Minibinder designs against bacterial dihydrofolate reductase

The target was bacterial dihydrofolate reductase.

Target sequence: MSYSIIAAIGKNNELGINNQLIWSLPNDLKFFKEKTTGKTIIMGRKTFESLPRMLPKRKHIVLSSKNTFPEEVECFKSLEELFEKYNDSEEEIFVIGGASVYKSFLEYATKLYLTEIDAECKNADAYFPKFDKNNYEKEFLSENKDNEITYKHILYKRK

Starting binder sequence: MSIIDELKKLIEEEMGKANEKEKKVFREFYEILEKIKEKPSAKLAIELGFVVMSAEDEGLDEGFPIYDELWNFLKNFDKYIR

Predicted structure:
């Protein structure tokens, strides 16, 4: 199996405010769609609750101590439970947040799809974990500009 | 007429050829556009983007110009709402 992290971060690793994205970046949403459609996505409870709806054509896994989710959502109380079920899978599984879930998966993820936004937010309350870029090969995928904000799609592959 | 009123009018015009799934999505677009008109925010723009994306993932966008217009609106959100 392979875990891929996908996240949008500001200059100081800002993820969001109150589990919401800080910047409206439509072409970044298109990138997210392209990477995750047809895939399994893993998220924390607050990230799931922040979605306006379940995302079509994606299997939703939520990490939470309490299973309060619709029947079609798969809930695990721990990484160990998740790994036991998916240990033999060849599937690429996407980790979509939030900050604590990113931190939990950072050592297991072989790919980091990071949208690196050329902007800062002082009021952010969630941050992407710091990681040692020397452990990864960096690949530039694309660059875009929405709402006067420039950002790059970067792939970090674990060496 | 504001850009939001123009988008709402286009939704109303396209509703006439929409099936029930497509109409349900159009009502969601309409409701979010109403909220944006009252109090614009990045949060609402992001919400609208997710709803548009989700409808496209289900193939509900074919034959409906409103989808391209909504993406153009969202790409230039700050210009239209300021």
């Amino acid at each position: 199996m392979s875990y891929s992290i996908i996240a949008a971060i500001g200059k100081n690793n800002e993820l969001g405010i109150n589990n919401q994205l800080i910047w409206s970046l439509p072409n970044d949403l298109k990138f997210f769609k392209e990477k995750t459609t047809g895939k399994t996505i893993i998220m924390g409870r607050k990230t799931f609750e922040s979605l306006p709806r379940m995302l079509p054509k994606r299997k939703h896994i939520v990490l939470s101590s309490k299973n309060t989710f619709p029947e079609e959502v798969e809930c695990f109380k721990s990484l160990e439970e998740l790994f036991e079920k998916y240990n033999d899978s060849e599937e690429e599984i996407f980790v979509i947040g939030g900050a604590s879930v990113y931190k939990s998966f950072l050592e297991y993820a072989t790919k980091l799809y990071l949208t690196e936004i050329d902007a800062e937010c002082k009021n952010a309350d969630a941050y992407f974990p710091k990681f040692d870029k020397n452990n990864y090969e960096k690949e530039f995928l694309s660059e875009n500009k929405d709402n006067e904000i420039t950002y790059k799609h970067i792939l970090y592959k674990r060496k | 007429m504001s850009i939001i009123d123009e988008l709402k009018k286009l939704i109303e015009e396209e509703m006439g050829k929409a099936n029930e799934k497509e109409k349900k999505v159009f009502r969601e677009f309409y409701e979010i556009l109403e909220k944006i008109k009252e109090k614009p925010s990045a949060k609402l723009a992001i919400e609208l983007g997710f709803v548009v994306m989700s409808a496209e993932d289900e193939g509900l966008d074919e034959g409906f110009p409103i989808y391209d217009e909504l993406w153009n609106f969202l790409k230039n959100f700050d210009k239209y709402i300021r």

Every structure and binding outcome described here was predicted by computation, and none was measured.

The first design made the replacement S54I in the binder's third helix, where serine rested against target P56. Following S54I, the complex showed greatly improved predicted binding. Isoleucine reached target R53 and L55 as well as P56, and binder V51 met target P52. The larger nonpolar side chain probably covered this loop more fully. This design became the baseline.

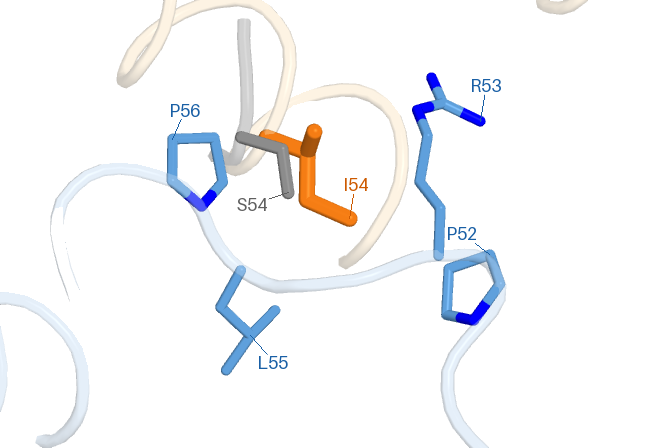
S54I beside target P52, R53, L55 and P56, with the old side chain gray, the new one orange and target residues blue. Dashes in these pictures mark polar contacts in a single prediction; the text goes by what most predictions agree on, which may be fewer bonds.

In M53K/W71Y, the original methionine lay against target L29 and K33, and the tryptophan, in the fourth helix, against target P26 and K30. This binder was expected to bind far less avidly than the baseline. No reliable complex emerged. A positive charge near target lysines or a smaller aromatic ring could each have been responsible.

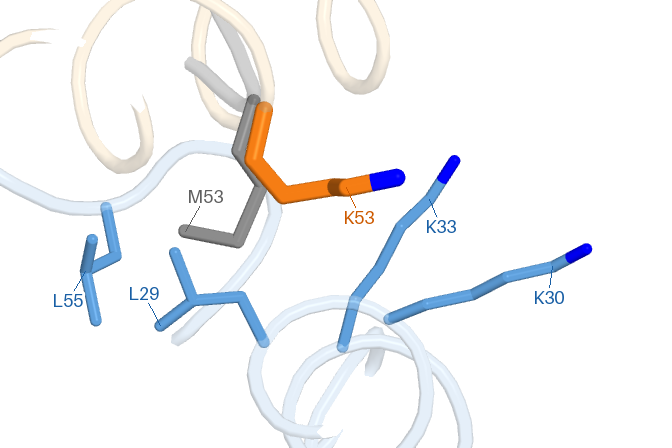
M53K with target L29, K30, K33 and L55.

M53I/L74Q changed the same methionine and a leucine that touched target P26 and made a backbone hydrogen bond to N147. Once the pair was introduced, the modelled interaction was undermined. Both new residues kept those partners, so the contacts did not explain the loss. Isoleucine's branching or glutamine's polarity may have fitted less well.

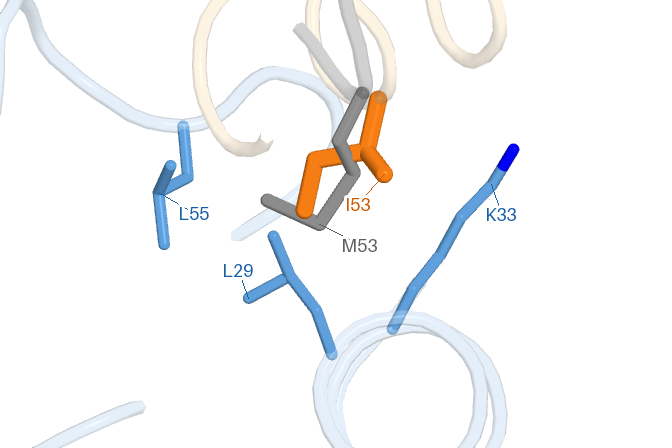
M53I with target L29, K33 and L55.

E28L/A45G replaced a second-helix glutamate, salt-bridged to target R53, and an alanine that grazed target S24. The predicted effect was a large impairment. Leucine touched R53 but could not pair with its charge. Binder M53 also shifted from target L29 to F32 and L55, and binder D57 lost its bridge to target K33. Glycine may separately have loosened the third helix.

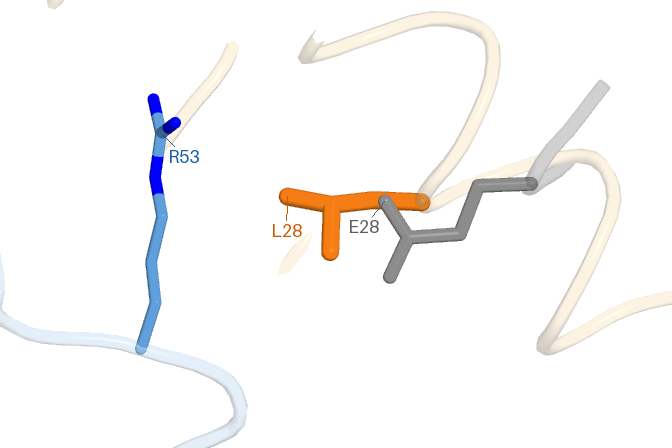
E28L with target R53.

V51A/D57Y altered the valine against target P52 and an aspartate that touched target K33 and P56 and formed salt bridges with K33 and R58. With these replacements, the binder was predicted to bind much worse. It had no dependable placement on the target. Lost packing from valine and crowding by tyrosine were both plausible causes.

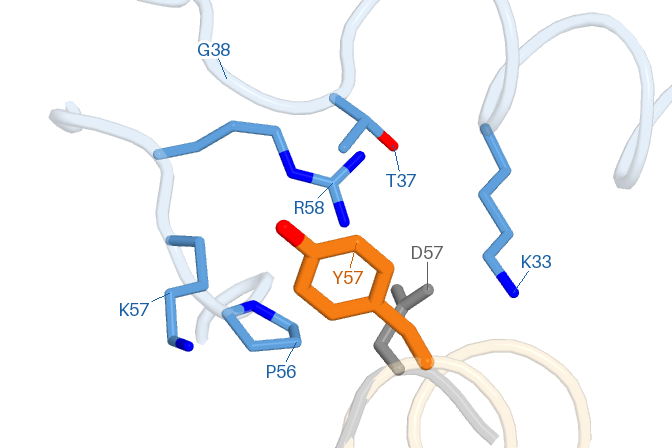
D57Y among target K33, P56, K57 and R58.

I46T changed a third-helix isoleucine seated against target L21, W23 and S24. Following this replacement, the complex showed impaired predicted binding. Threonine only brushed those residues. Since it kept isoleucine's branching but was smaller and polar, the patch appeared to need nonpolar bulk.

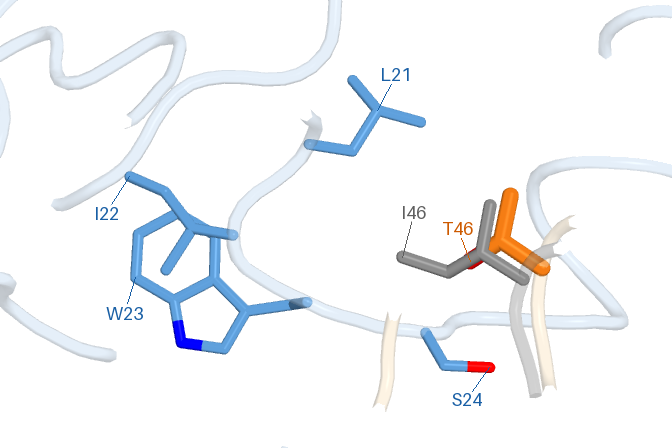
I46T with target L21, I22, W23 and S24.

E28K/E58S replaced the glutamate paired with target R53 and another that leaned on target P56. The resulting binder was expected to bind less avidly than the baseline. Lysine found no stable partner, and serine scarcely reached P56. Both designs that removed the E28 salt bridge had lost ground, suggesting it mattered, though neither isolated it.

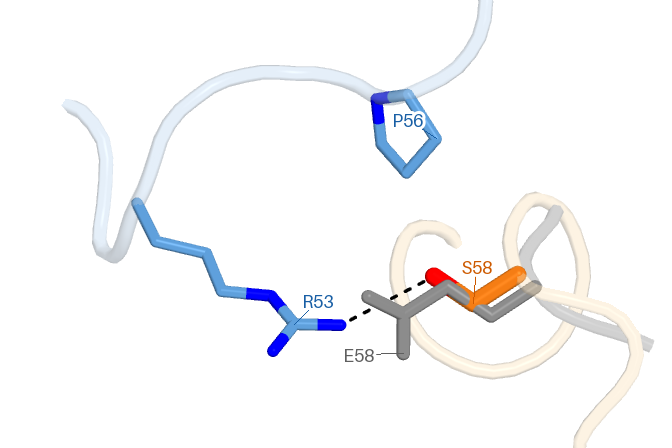
E58S with target R53 and P56.

A42G/I54F changed an alanine at the fringe of target I22 and S24, and the isoleucine covering target R53, L55 and P56. Once both were replaced, the computed interaction was severely weakened. Glycine made no lasting contact. Phenylalanine added target P52, but binder V51 lost that proline and binder I46 lost target W23. The ring may have displaced its neighbours, or glycine may have destabilized the helix.

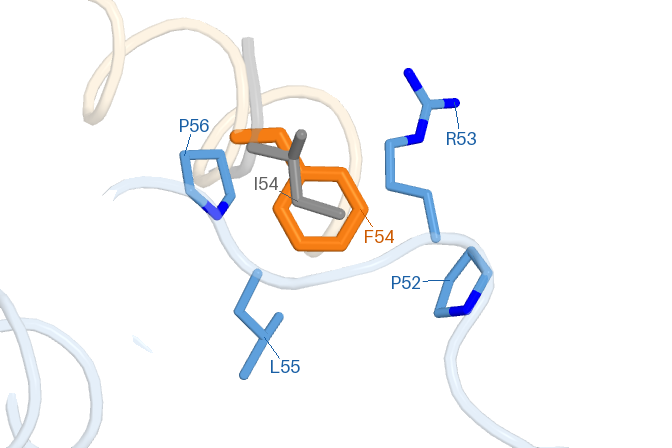
I54F with target P52, R53, L55 and P56.

In E47L/D78S, the third-helix glutamate had no consistent target contact in the baseline, while the fourth-helix aspartate touched target N147 and made a backbone hydrogen bond to it. The prediction was a probable improvement. Leucine settled against target P52, and serine kept the hydrogen bond. Nonpolar cover for the proline was a plausible reason, although serine could have contributed. Both replacements entered the baseline.

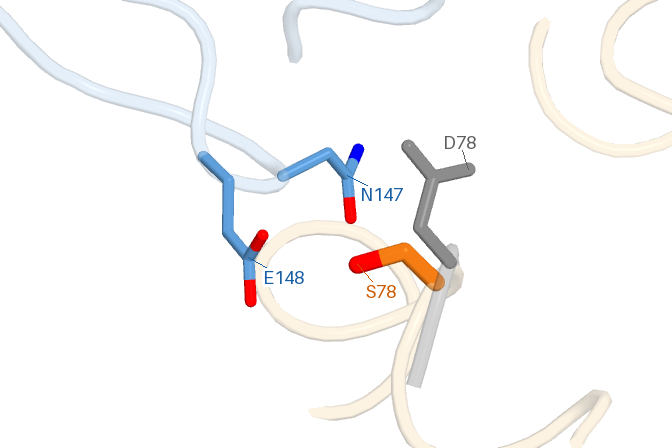
D78S with target N147 and E148.

D57S replaced the aspartate that touched target K33 and P56, bridged to K33 and R58, and now made a backbone hydrogen bond to target K57. With it, the binder was predicted to bind about equally well. Serine kept the P56 contact and hydrogen-bonded to R58, which apparently sufficed in place of the salt bridges. The baseline retained aspartate.

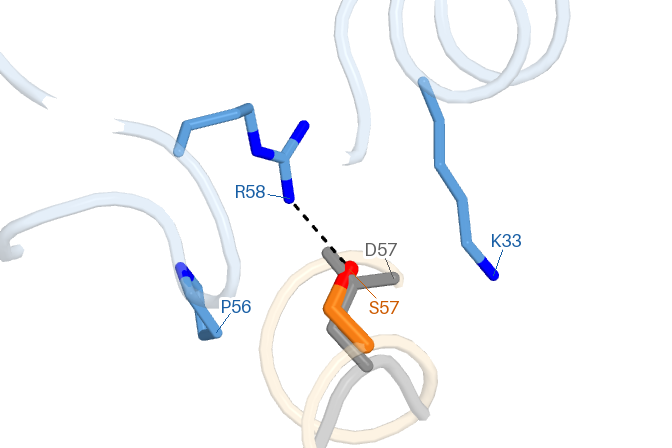
D57S with target K33, P56 and R58.

I46F/K75S changed the isoleucine on target L21, W23 and S24, and a lysine that touched target P26, sat near the like charge of K30 and shared a backbone hydrogen bond with N147. Following the pair, the complex showed impaired predicted binding. Serine kept that bond and added one to target D146, but left P26. Phenylalanine traded W23 and S24 for target P52, while binder F50 moved from target L29 toward L51, R53 and L55. This rearrangement may have outweighed relief of the charge repulsion.

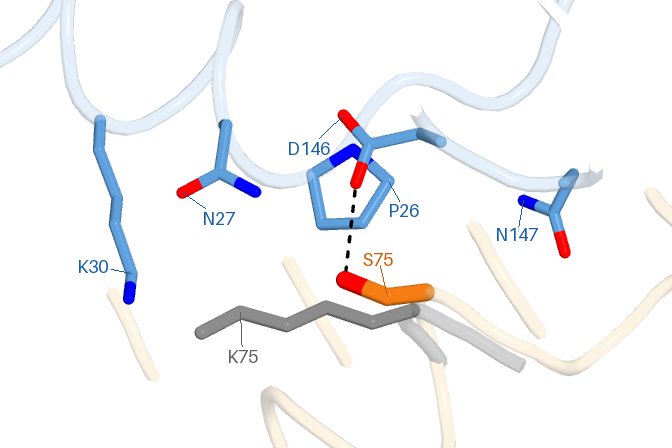
K75S with target P26, K30, D146 and N147.

M53V/F77L replaced the methionine on target L29 and K33, and a phenylalanine whose backbone hydrogen-bonded to target N147. This binder was expected to bind much less avidly than the baseline. Those contacts persisted, although binder V51 lost target P52. Valine, like isoleucine earlier, may have been a poor substitute for a long, flexible side chain, but the effect of F77L could not be separated.

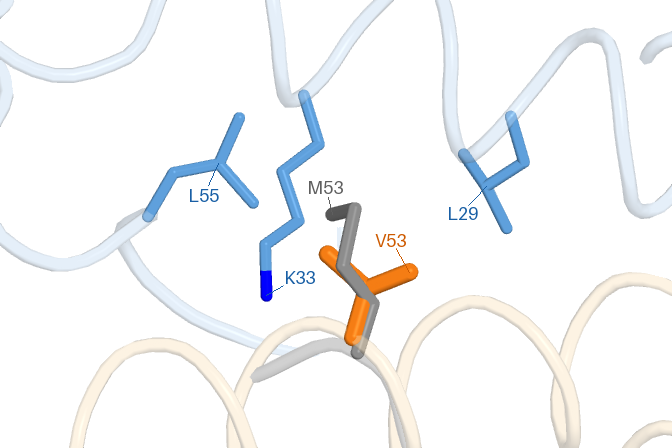
M53V with target L29, K33 and L55.

L47F changed only the leucine against target P52. Once it was made, the modelled interaction was badly undermined. No credible bound arrangement remained to inspect, but the rigid ring was probably too bulky for the space leucine had occupied.

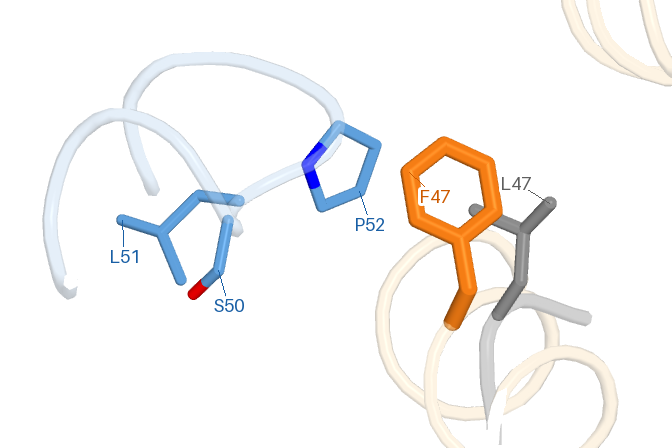
L47F with target S50, L51 and P52.

A42I/D57S combined a change to the alanine skimming target I22 and S24 with removal of the aspartate bridged to target K33 and R58. The computed result was a probable improvement. Serine again touched target P56 and hydrogen-bonded to R58. Because D57S alone had been neutral, the gain pointed to A42I, at least in this pairing. Isoleucine only grazed target I22, W23 and S24, so its contacts offered little explanation. Both replacements were carried forward.

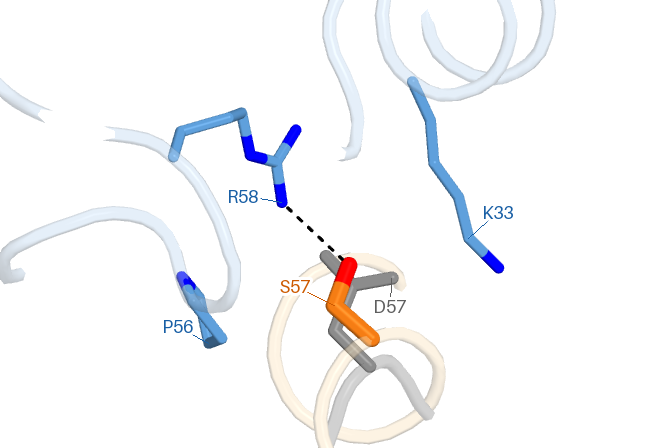
D57S, made alongside A42I, with target K33, P56 and R58.

A45R/S57T replaced the alanine lightly touching target S24 and the serine contacting target P56 and R58. With both changes, the binder was predicted to bind far worse. Arginine pressed against S24, and threonine kept serine's partners while adding packing and a backbone hydrogen bond with target K57. These extra contacts did not account for the decline. Arginine's bulk or threonine's branching may have strained the fit.

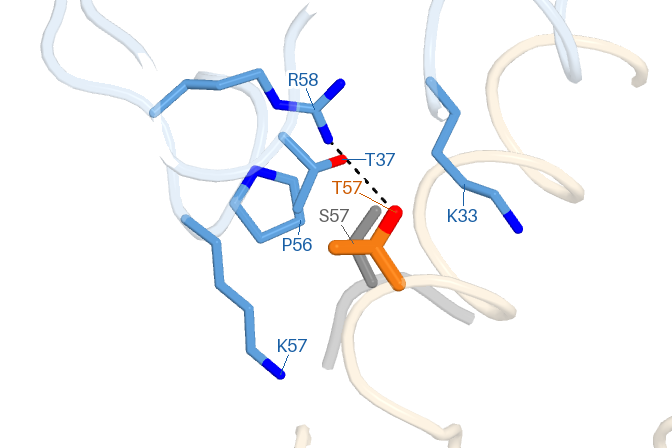
S57T with target K33, P56, K57 and R58.

L47A shortened the leucine resting on target P52. Following this replacement, the complex showed impaired predicted binding. Alanine no longer held steady contact with the target. Together with L47F, this suggested that the position needed enough length to reach the proline without an aromatic ring's bulk.

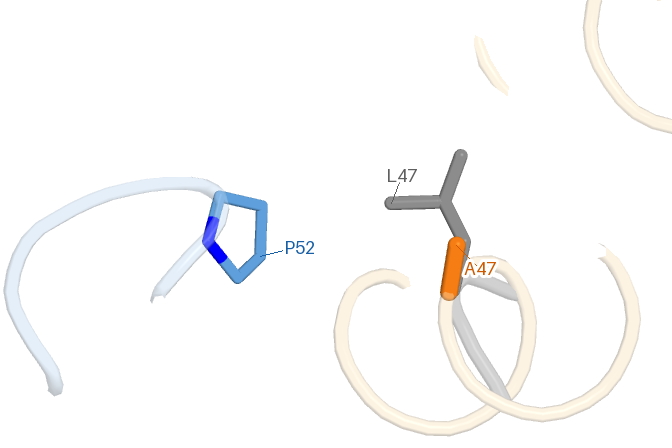
L47A with target P52.

The best design overall carried A42I/E47L/S54I/D57S/D78S. It had a confidently modelled interface and was predicted to bind far better than the starting binder.

Best binder sequence: MSIIDELKKLIEEEMGKANEKEKKVFREFYEILEKIKEKPSIKLAILLGFVVMIAESEGLDEGFPIYDELWNFLKNFSKYIR

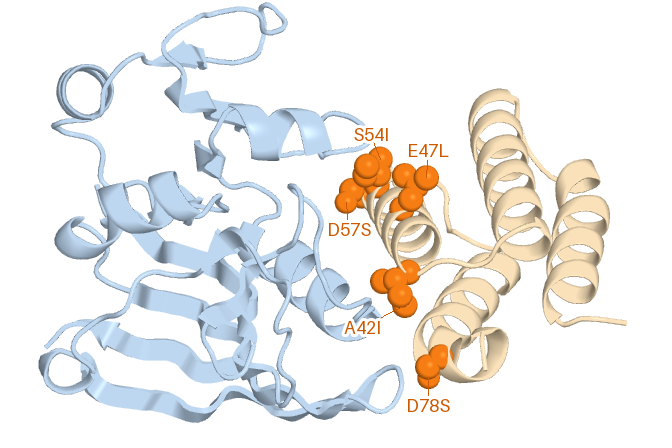
The final complex, with the target pale blue, the binder pale orange and side chains that differ from the start as orange spheres.

For this target, the predictions favored medium-sized aliphatic side chains along the binder's third helix: I46 on target L21, W23 and S24, L47 on target P52, and I54 on target R53, L55 and P56. Single replacements supported all three. Isoleucine also appeared useful at binder position 42, and binder F50, never varied, lay against target L21, L29 and P52.

Paired replacements gave weaker grounds for keeping binder M53 on target L29 and K33, E28 opposite target R53, and W71 and L74 over target P26. Binder position 57 accepted aspartate or serine beside target R58. The fourth helix held target N147 mainly through backbone hydrogen bonds, and serine was accommodated at binder position 78.

The predictions disfavored threonine at binder position 46 and either alanine or phenylalanine at 47. Less certainly, they argued against phenylalanine at 46 or 54, glycine in the third helix, and branched or positively charged residues at 53. Side chains that fitted the existing packing generally fared better than those that added contacts while shifting their neighbours.